An exposed hydrophobic patch asks a binder to cover it closely while accommodating the polar groups at its rim. On this acylphosphatase from the PVC group of bacteria, aromatic and aliphatic side chains on helices and loops lay between flanking arginines. The binder was a nanobody, numbered here sequentially rather than by an antibody scheme.

Target: MSAETTHLQARFHGRVQGVGFRFYTIQLARGYAVSGFVRNEADGTVWLEAEGEEAEVKRFLGALREGMSAFIRQCDETYGCREPQFSGFNLG

Starting nanobody: QVQLQESGGGLVQAGGSLRLSCAVSGIILSGYILYWYRQAPGKQRELVAIIISADRTFYADSAKGRFTISRDNTKNTVYLQMDNLKPEDTAVYYCNAASIDGSYWGQGTQVTVSS

Predicted structure:
Amino acid sequence: MSAETTHLQARFHGRVQGVGFRFYTIQLARGYAVSGFVRNEADGTVWLEAEGEEAEVKRFLGALREGMSAFIRQCDETYGCREPQFSGFNLG
Amino acid sequence: QVQLQESGGGLVQAGGSLRLSCAVSGIILSGYILYWYRQAPGKQRELVAIIISADRTFYADSAKGRFTISRDNTKNTVYLQMDNLKPEDTAVYYCNAASIDGSYWGQGTQVTVSS
């Protein structure tokens, strides 16, 4: 299907809630051609899904990890391919 | 032992400027990300600006083009320069220093912008 796009699923571990992580993510996303969402999880982690062209999604994730590196102990990431499902970049 | 003390708030007319200061003691700032938040009466606290490094700053849409966050390493102090102030900027402004090791808040400084 020519309408498929790269789909990133990422989970951030560390002191990632209550530190402006979601705000930073949304503002950062405005500089990239990505759509998706970011949310706090009950287990203390932050969950991220993003879609777009592969290179753009990877650059976005790289910038996010660098910018919030003081708070991230571990990031689990998985890439896939599917039809786009998101509009804009929002709080999830 | 860690202390953040905001100052520089006050009453100002619309279109005016203020420079907020947050003096930090008890930590070395290089390990921390620094934030300004604000909270208007009856509203949720909102993030205004972030400084990760001297050239890595981010702003809420309401602050872009009008506010500038900066730091002075010699004084262990972070600043928020606020220009072209509007009545909707009226709030208590808080500085926050945070890292994986902890998060520290100041007690806030009142900014009141009159028309």

All structures were computed, and every binding outcome was a prediction from a modelled interface, not a measurement. Each mutant was built on the current lead, the best design up to that point. Substituted residues belong to the binder, and the residues they touched belong to the target.

## Mutant 1

Ser53 to Ile in CDR2 accompanied Ser99 to Asn in CDR3. Ser53 had no steady contact, while Ser99 made a backbone hydrogen bond with Arg15. Carrying both, the binder formed a stronger predicted interaction and became the lead. Ile53 grazed Ala70, and Asn99 brushed Arg15, Ala70 and Phe71. The hydrogen bond disappeared, as did binder Arg56's salt bridge with Glu66, so the contacts did not readily explain the gain.

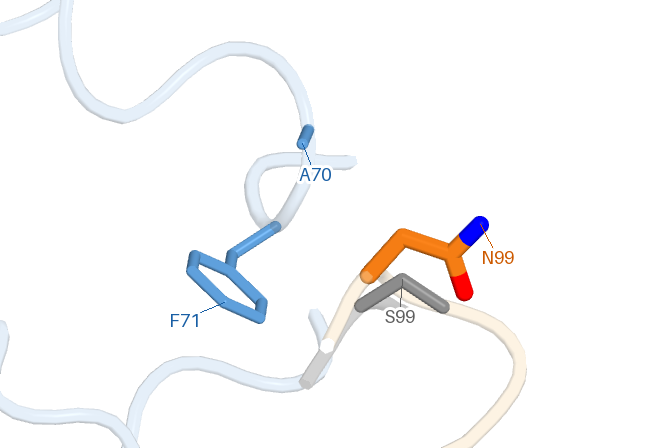
Ser99 to Asn near Ala70 and Phe71, with the old side chain gray, the new one orange and target residues blue. These views use one predicted model apiece and draw its polar contacts as dashes; a bond that most other predictions lack is treated as absent in the text.

## Mutant 2

Phe58 to Ser and Tyr59 to Pro altered CDR2, where Phe58 lay against Tyr24, Gln27 and Leu28, and Tyr59 skimmed Phe23 and Gln27. Binding was expected to be weaker than the current lead's. No reliable pose emerged. Serine may have covered too little helix, or proline distorted the binder's strand.

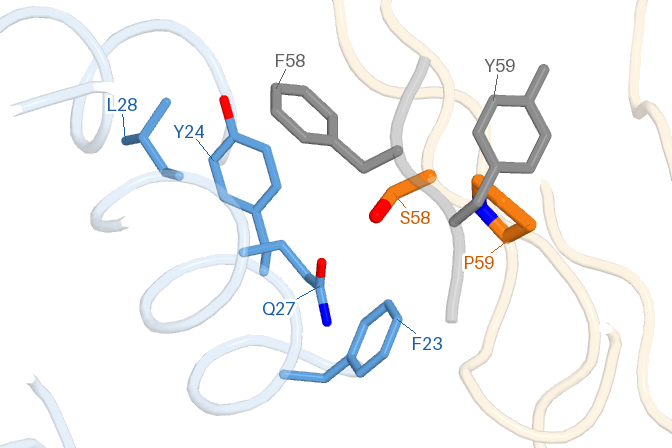
Phe58 to Ser and Tyr59 to Pro beside Phe23, Tyr24, Gln27 and Leu28.

## Mutant 3

Ile28 to Ser in CDR1 joined Ile100 to Met in CDR3. Ile28 had no lasting contact; Ile100 touched Phe71 and Arg73 and hydrogen-bonded to Ala70, backbone to backbone. Predicted binding was roughly a tie, and the lead stayed. Met100 additionally reached Gly14, Arg15 and Ile72, and binder Asn99 and Gly102 gained backbone hydrogen bonds with Arg15, without evident net benefit.

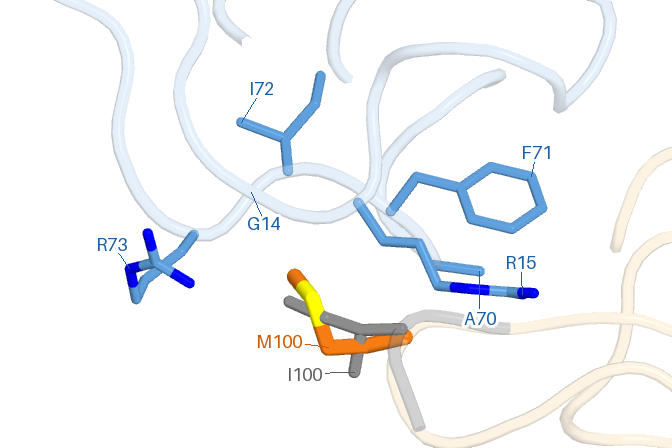
Ile100 to Met among Gly14, Arg15, Ala70, Phe71, Ile72 and Arg73.

## Mutant 4

Ala98 to Tyr and Ser103 to Trp enlarged CDR3 residues that had rested on Phe71 and grazed Arg15, respectively. The current lead remained by far the better predicted binder. The mutant could not be placed confidently, suggesting that at least one ring lacked room.

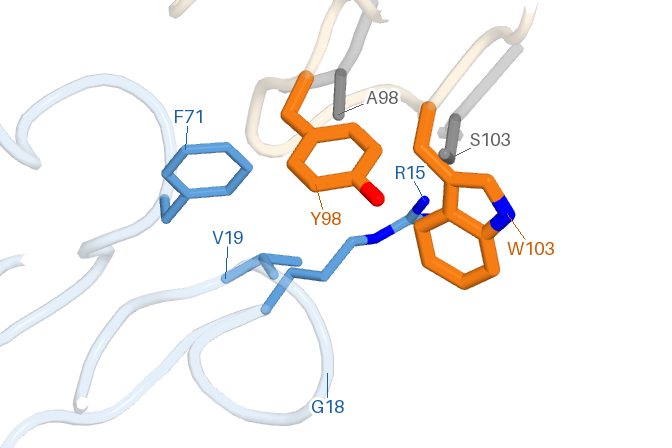
Ala98 to Tyr and Ser103 to Trp near Arg15, Val19 and Phe71.

## Mutant 5

Asn99 to Phe alone replaced a residue lightly touching Arg15, Ala70 and Phe71. The modelled interaction was far weaker than the current lead's, with no dependable pose. Since serine and asparagine had both fitted, this position probably needed something small or polar, despite the aromatic neighbour.

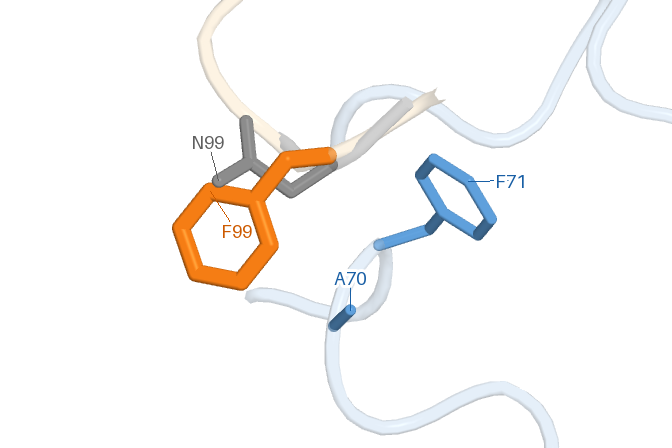
Asn99 to Phe beside Ala70 and Phe71.

## Mutant 6

Ile52 to Thr and Phe58 to Glu made CDR2 more polar. Ile52 had contacted Tyr24 and Gly67; Phe58 had covered Tyr24, Gln27 and Leu28. Expected binding was much stronger, making this the new lead. Thr52 kept both contacts, Glu58 lost only Leu28, and binder Asn99 and Gly102 gained backbone hydrogen bonds with Arg15. Polar groups may have suited the partly exposed tyrosine and glutamine, though neither substitution could be credited alone.

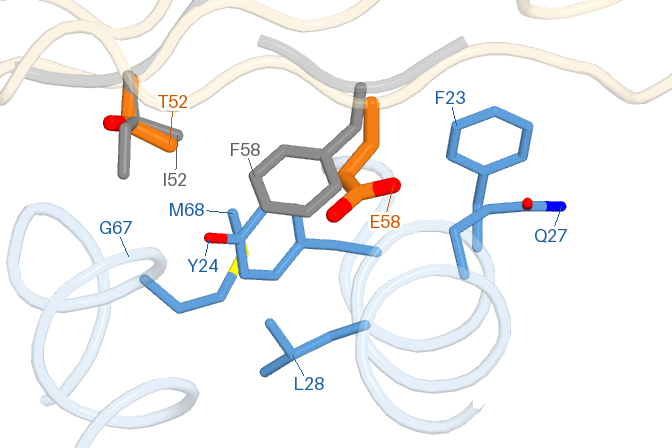
Ile52 to Thr and Phe58 to Glu around Tyr24, Gln27, Leu28 and Gly67.

## Mutant 7

Thr57 to Ala, at a CDR2 position without steady contact, accompanied Ile100 to Met. Ile100 still touched Phe71 and Arg73 and bonded to Ala70's backbone. The predicted advantage went to the mutant, which took the lead. Ala57 stayed clear of the target, while Met100 kept those contacts and added Arg15 and Ile72. Its flexible reach plausibly helped, but the earlier tie suggested that background or the partner substitution mattered.

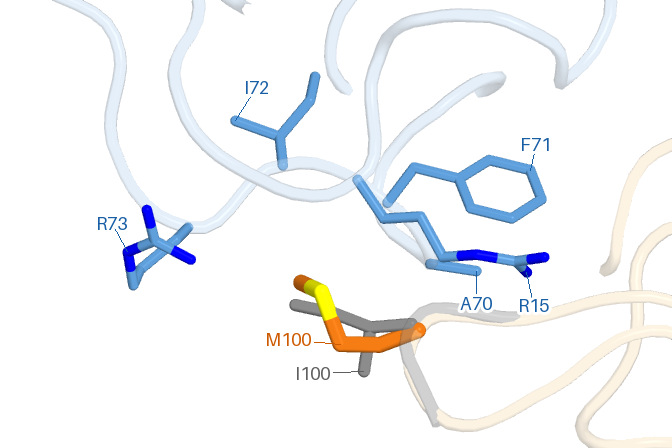
Ile100 to Met against Arg15, Ala70, Phe71, Ile72 and Arg73.

## Mutant 8

Gly102 to Ala added a methyl group where CDR3's backbone hydrogen-bonded to Arg15. The mutant about matched the current lead in predicted binding and was not kept. The bond survived, presumably because it needed no side chain.

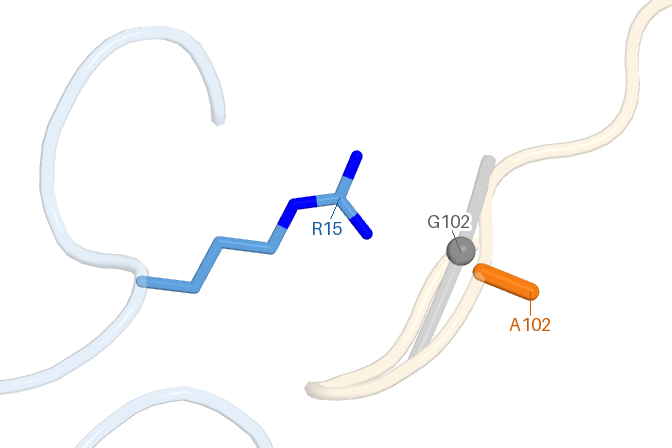
Gly102 to Ala beside Arg15.

## Mutant 9

Arg56 to Phe and Glu58 to Asn removed two CDR2 charges. Arg56 had leaned on Tyr24 and Leu28, and Glu58 on Tyr24 and Gln27. The computed interaction was much weaker than the current lead's. Asn58 retained both contacts, but Phe56 only brushed Tyr24. Losing arginine's reach, or either charge, may have been responsible.

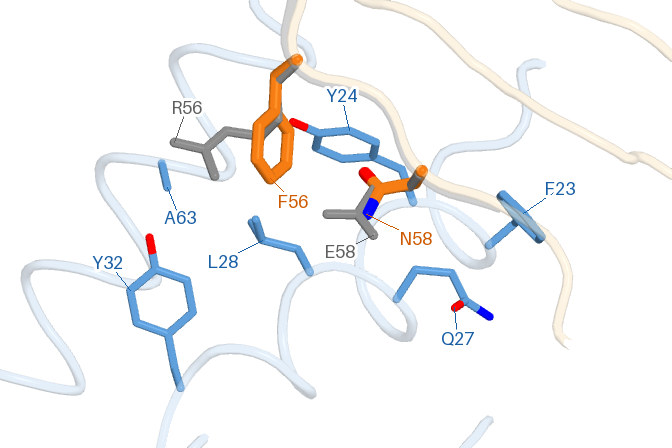
Arg56 to Phe and Glu58 to Asn near Tyr24, Gln27 and Leu28.

## Mutant 10

Thr52 to Tyr came with Gly102 to Gln. Thr52 had sat against Tyr24 and Gly67, and Gly102 had bonded to Arg15. Binding was expected to fall far below the current lead's, and no convincing pose was found. A ring may not have fitted so near the helix backbone at Gly67, although glutamine could have contributed.

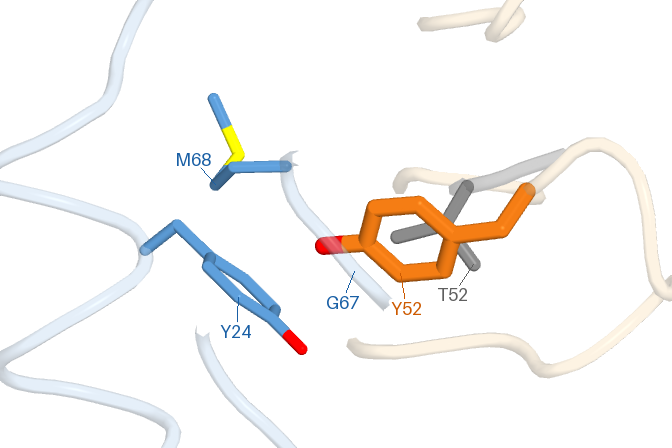
Thr52 to Tyr beside Tyr24, Gly67 and Met68.

## Mutant 11

Ile50 to Leu and Thr52 to His changed neighbours in CDR2. Both had touched Tyr24, with Ile50 also meeting Phe23 and Thr52 meeting Gly67. The prediction heavily favored the current lead, and the mutant's placement was uncertain. A second ring at 52 again suggested crowding, but leucine's different branching could also have disturbed the fit.

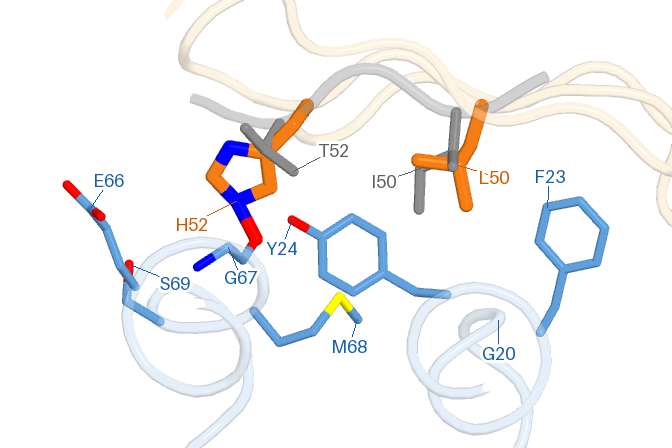
Ile50 to Leu and Thr52 to His near Phe23, Tyr24, Gly67 and Met68.

## Mutant 12

Tyr59 to Phe was paired with Gly102 to Arg. Tyr59 had skimmed Phe23 and Gln27, while Gly102 bonded to Arg15. The current lead remained the better predicted binder. Those contacts persisted, and binder Met100 even gained Gly14, leaving the decline unexplained; repulsion between the new arginine and the target's Arg15 was one possibility.

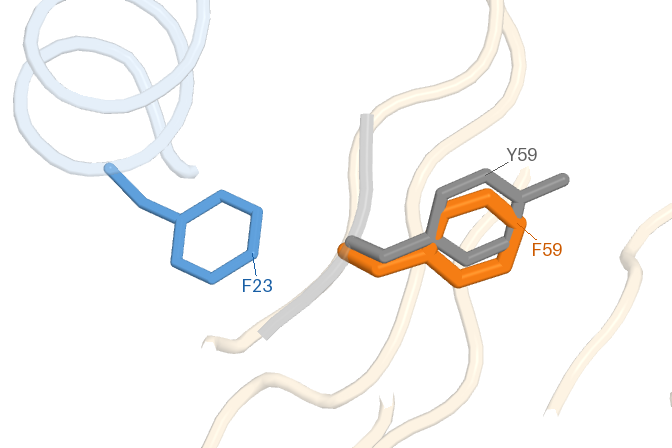
Tyr59 to Phe beside Phe23.

## Mutant 13

Ile33 to Val shortened a CDR1 side chain nestled against Met68, Ala70 and Phe71. With this substitution alone, the modelled interaction grew stronger, and the mutant became the lead. Val33 retained only Phe71, but binder Ile53 now rested on Ala70 and Met100 reached Gly14. Trimming one carbon probably let the surrounding loops settle closer.

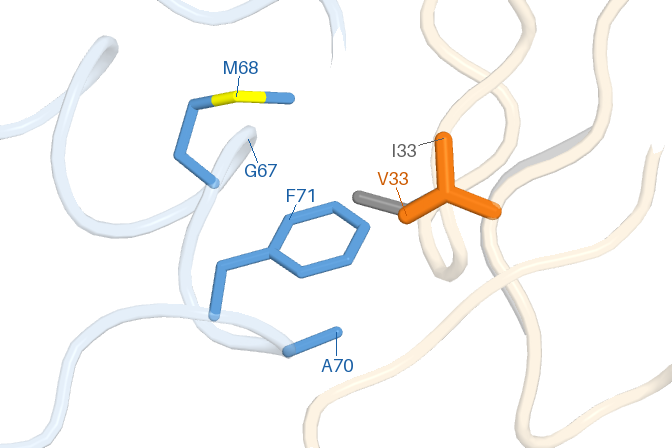
Ile33 to Val near Met68, Ala70 and Phe71.

## Mutant 14

Ile50 to Val and Ile53 to Asp changed CDR2 residues lying on Phe23 and Tyr24, and on Ala70, respectively. Expected binding was far weaker than the current lead's, with no trustworthy pose. Valine may have left a gap, or aspartate put a charge against a nonpolar surface.

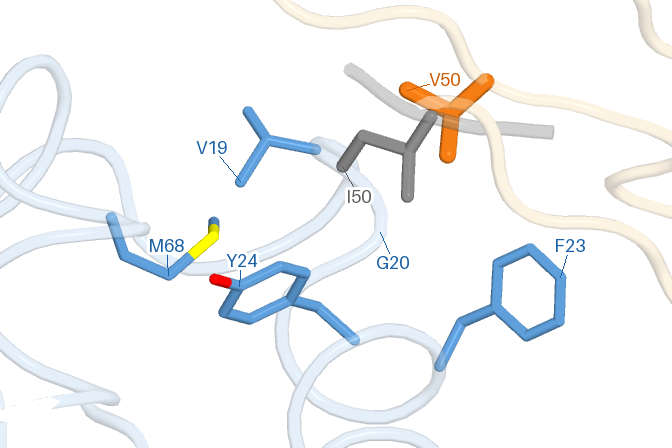
Ile50 to Val near Val19, Phe23, Tyr24 and Met68.

## Mutant 15

Met100 to Val accompanied Gly102 to Tyr. Met100 had spanned Gly14, Arg15, Phe71, Ile72 and Arg73, and the two positions made backbone hydrogen bonds with Ala70 and Arg15, respectively. The current lead held a large predicted advantage. Both bonds survived, but Val100 lost all of methionine's packing. Valine was probably too short, though tyrosine's share remained unknown.

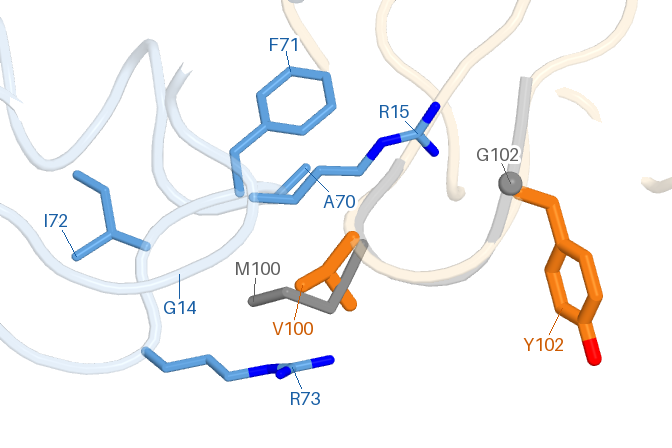
Met100 to Val and Gly102 to Tyr around Gly14, Arg15, Phe71, Ile72 and Arg73.

## Mutant 16

Ile50 to Phe joined Arg56 to Leu. Ile50 had contacted Phe23 and Tyr24, and Arg56 had reached Leu28. The current lead was predicted to bind much better. Phe50 added Met68, but Leu56 merely grazed Tyr24 and Gly67. Binder Ala60 lost Phe23, and Met100 lost Gly14 and Arg15, suggesting that the ring may have wedged the surfaces apart.

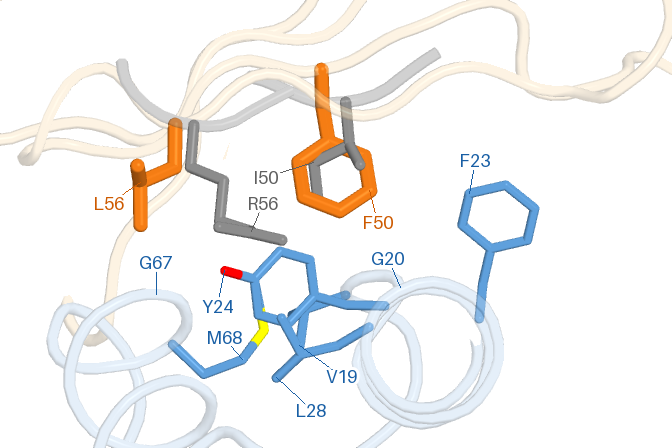
Ile50 to Phe and Arg56 to Leu near Phe23, Tyr24, Leu28 and Met68.

## What the target asked of a binder

The best design was mutant 13, predicted to bind far better than the start, with a confidently modelled interface. It carried Ile33 to Val, Ile52 to Thr, Ser53 to Ile, Thr57 to Ala, Phe58 to Glu, Ser99 to Asn and Ile100 to Met.

Final nanobody: QVQLQESGGGLVQAGGSLRLSCAVSGIILSGYVLYWYRQAPGKQRELVAIITIADRAEYADSAKGRFTISRDNTKNTVYLQMDNLKPEDTAVYYCNAANMDGSYWGQGTQVTVSS

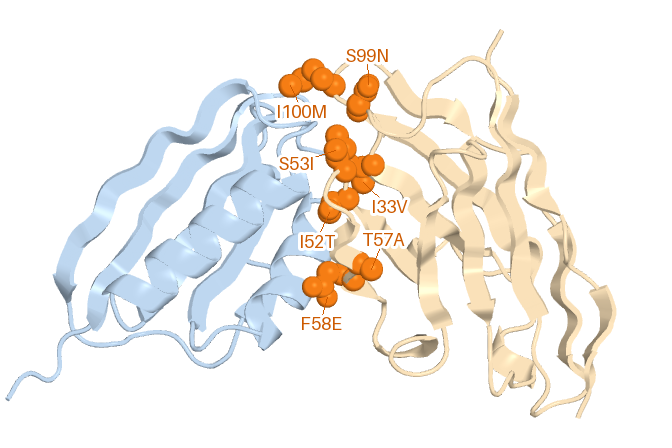
The final complex, with the target pale blue, the binder pale orange and side chains differing from the start as orange spheres.

The predictions favored modest nonpolar side chains over the target's aromatics: binder Val33 and Ala98 on Phe71, and Leu47, Ile50 and Ala60 around Phe23. Binder Ile53 covered Ala70, while long, flexible Met100 spread from Arg15 to Arg73. Around target Tyr24, the favored combination was compact Thr52, long Arg56 and polar Glu58.

Polar anchors completed the interface. Binder positions 99 and 102 made backbone hydrogen bonds with Arg15, and position 100 with Ala70. Binder Tyr35 bonded to Val19's backbone, Asp61 paired with Arg30, and Lys64 bonded to Gln27, although these three binder residues were never varied.

The predictions argued most directly against a bulky ring at binder position 99. Paired substitutions also cautioned against rings at 50, 52, 98 or 103, anything beyond alanine at 102, valine at 100, aspartate at 53, proline at 59, and replacing Ile50 or Arg56. Overall, they favored close fit over added hydrophobic bulk.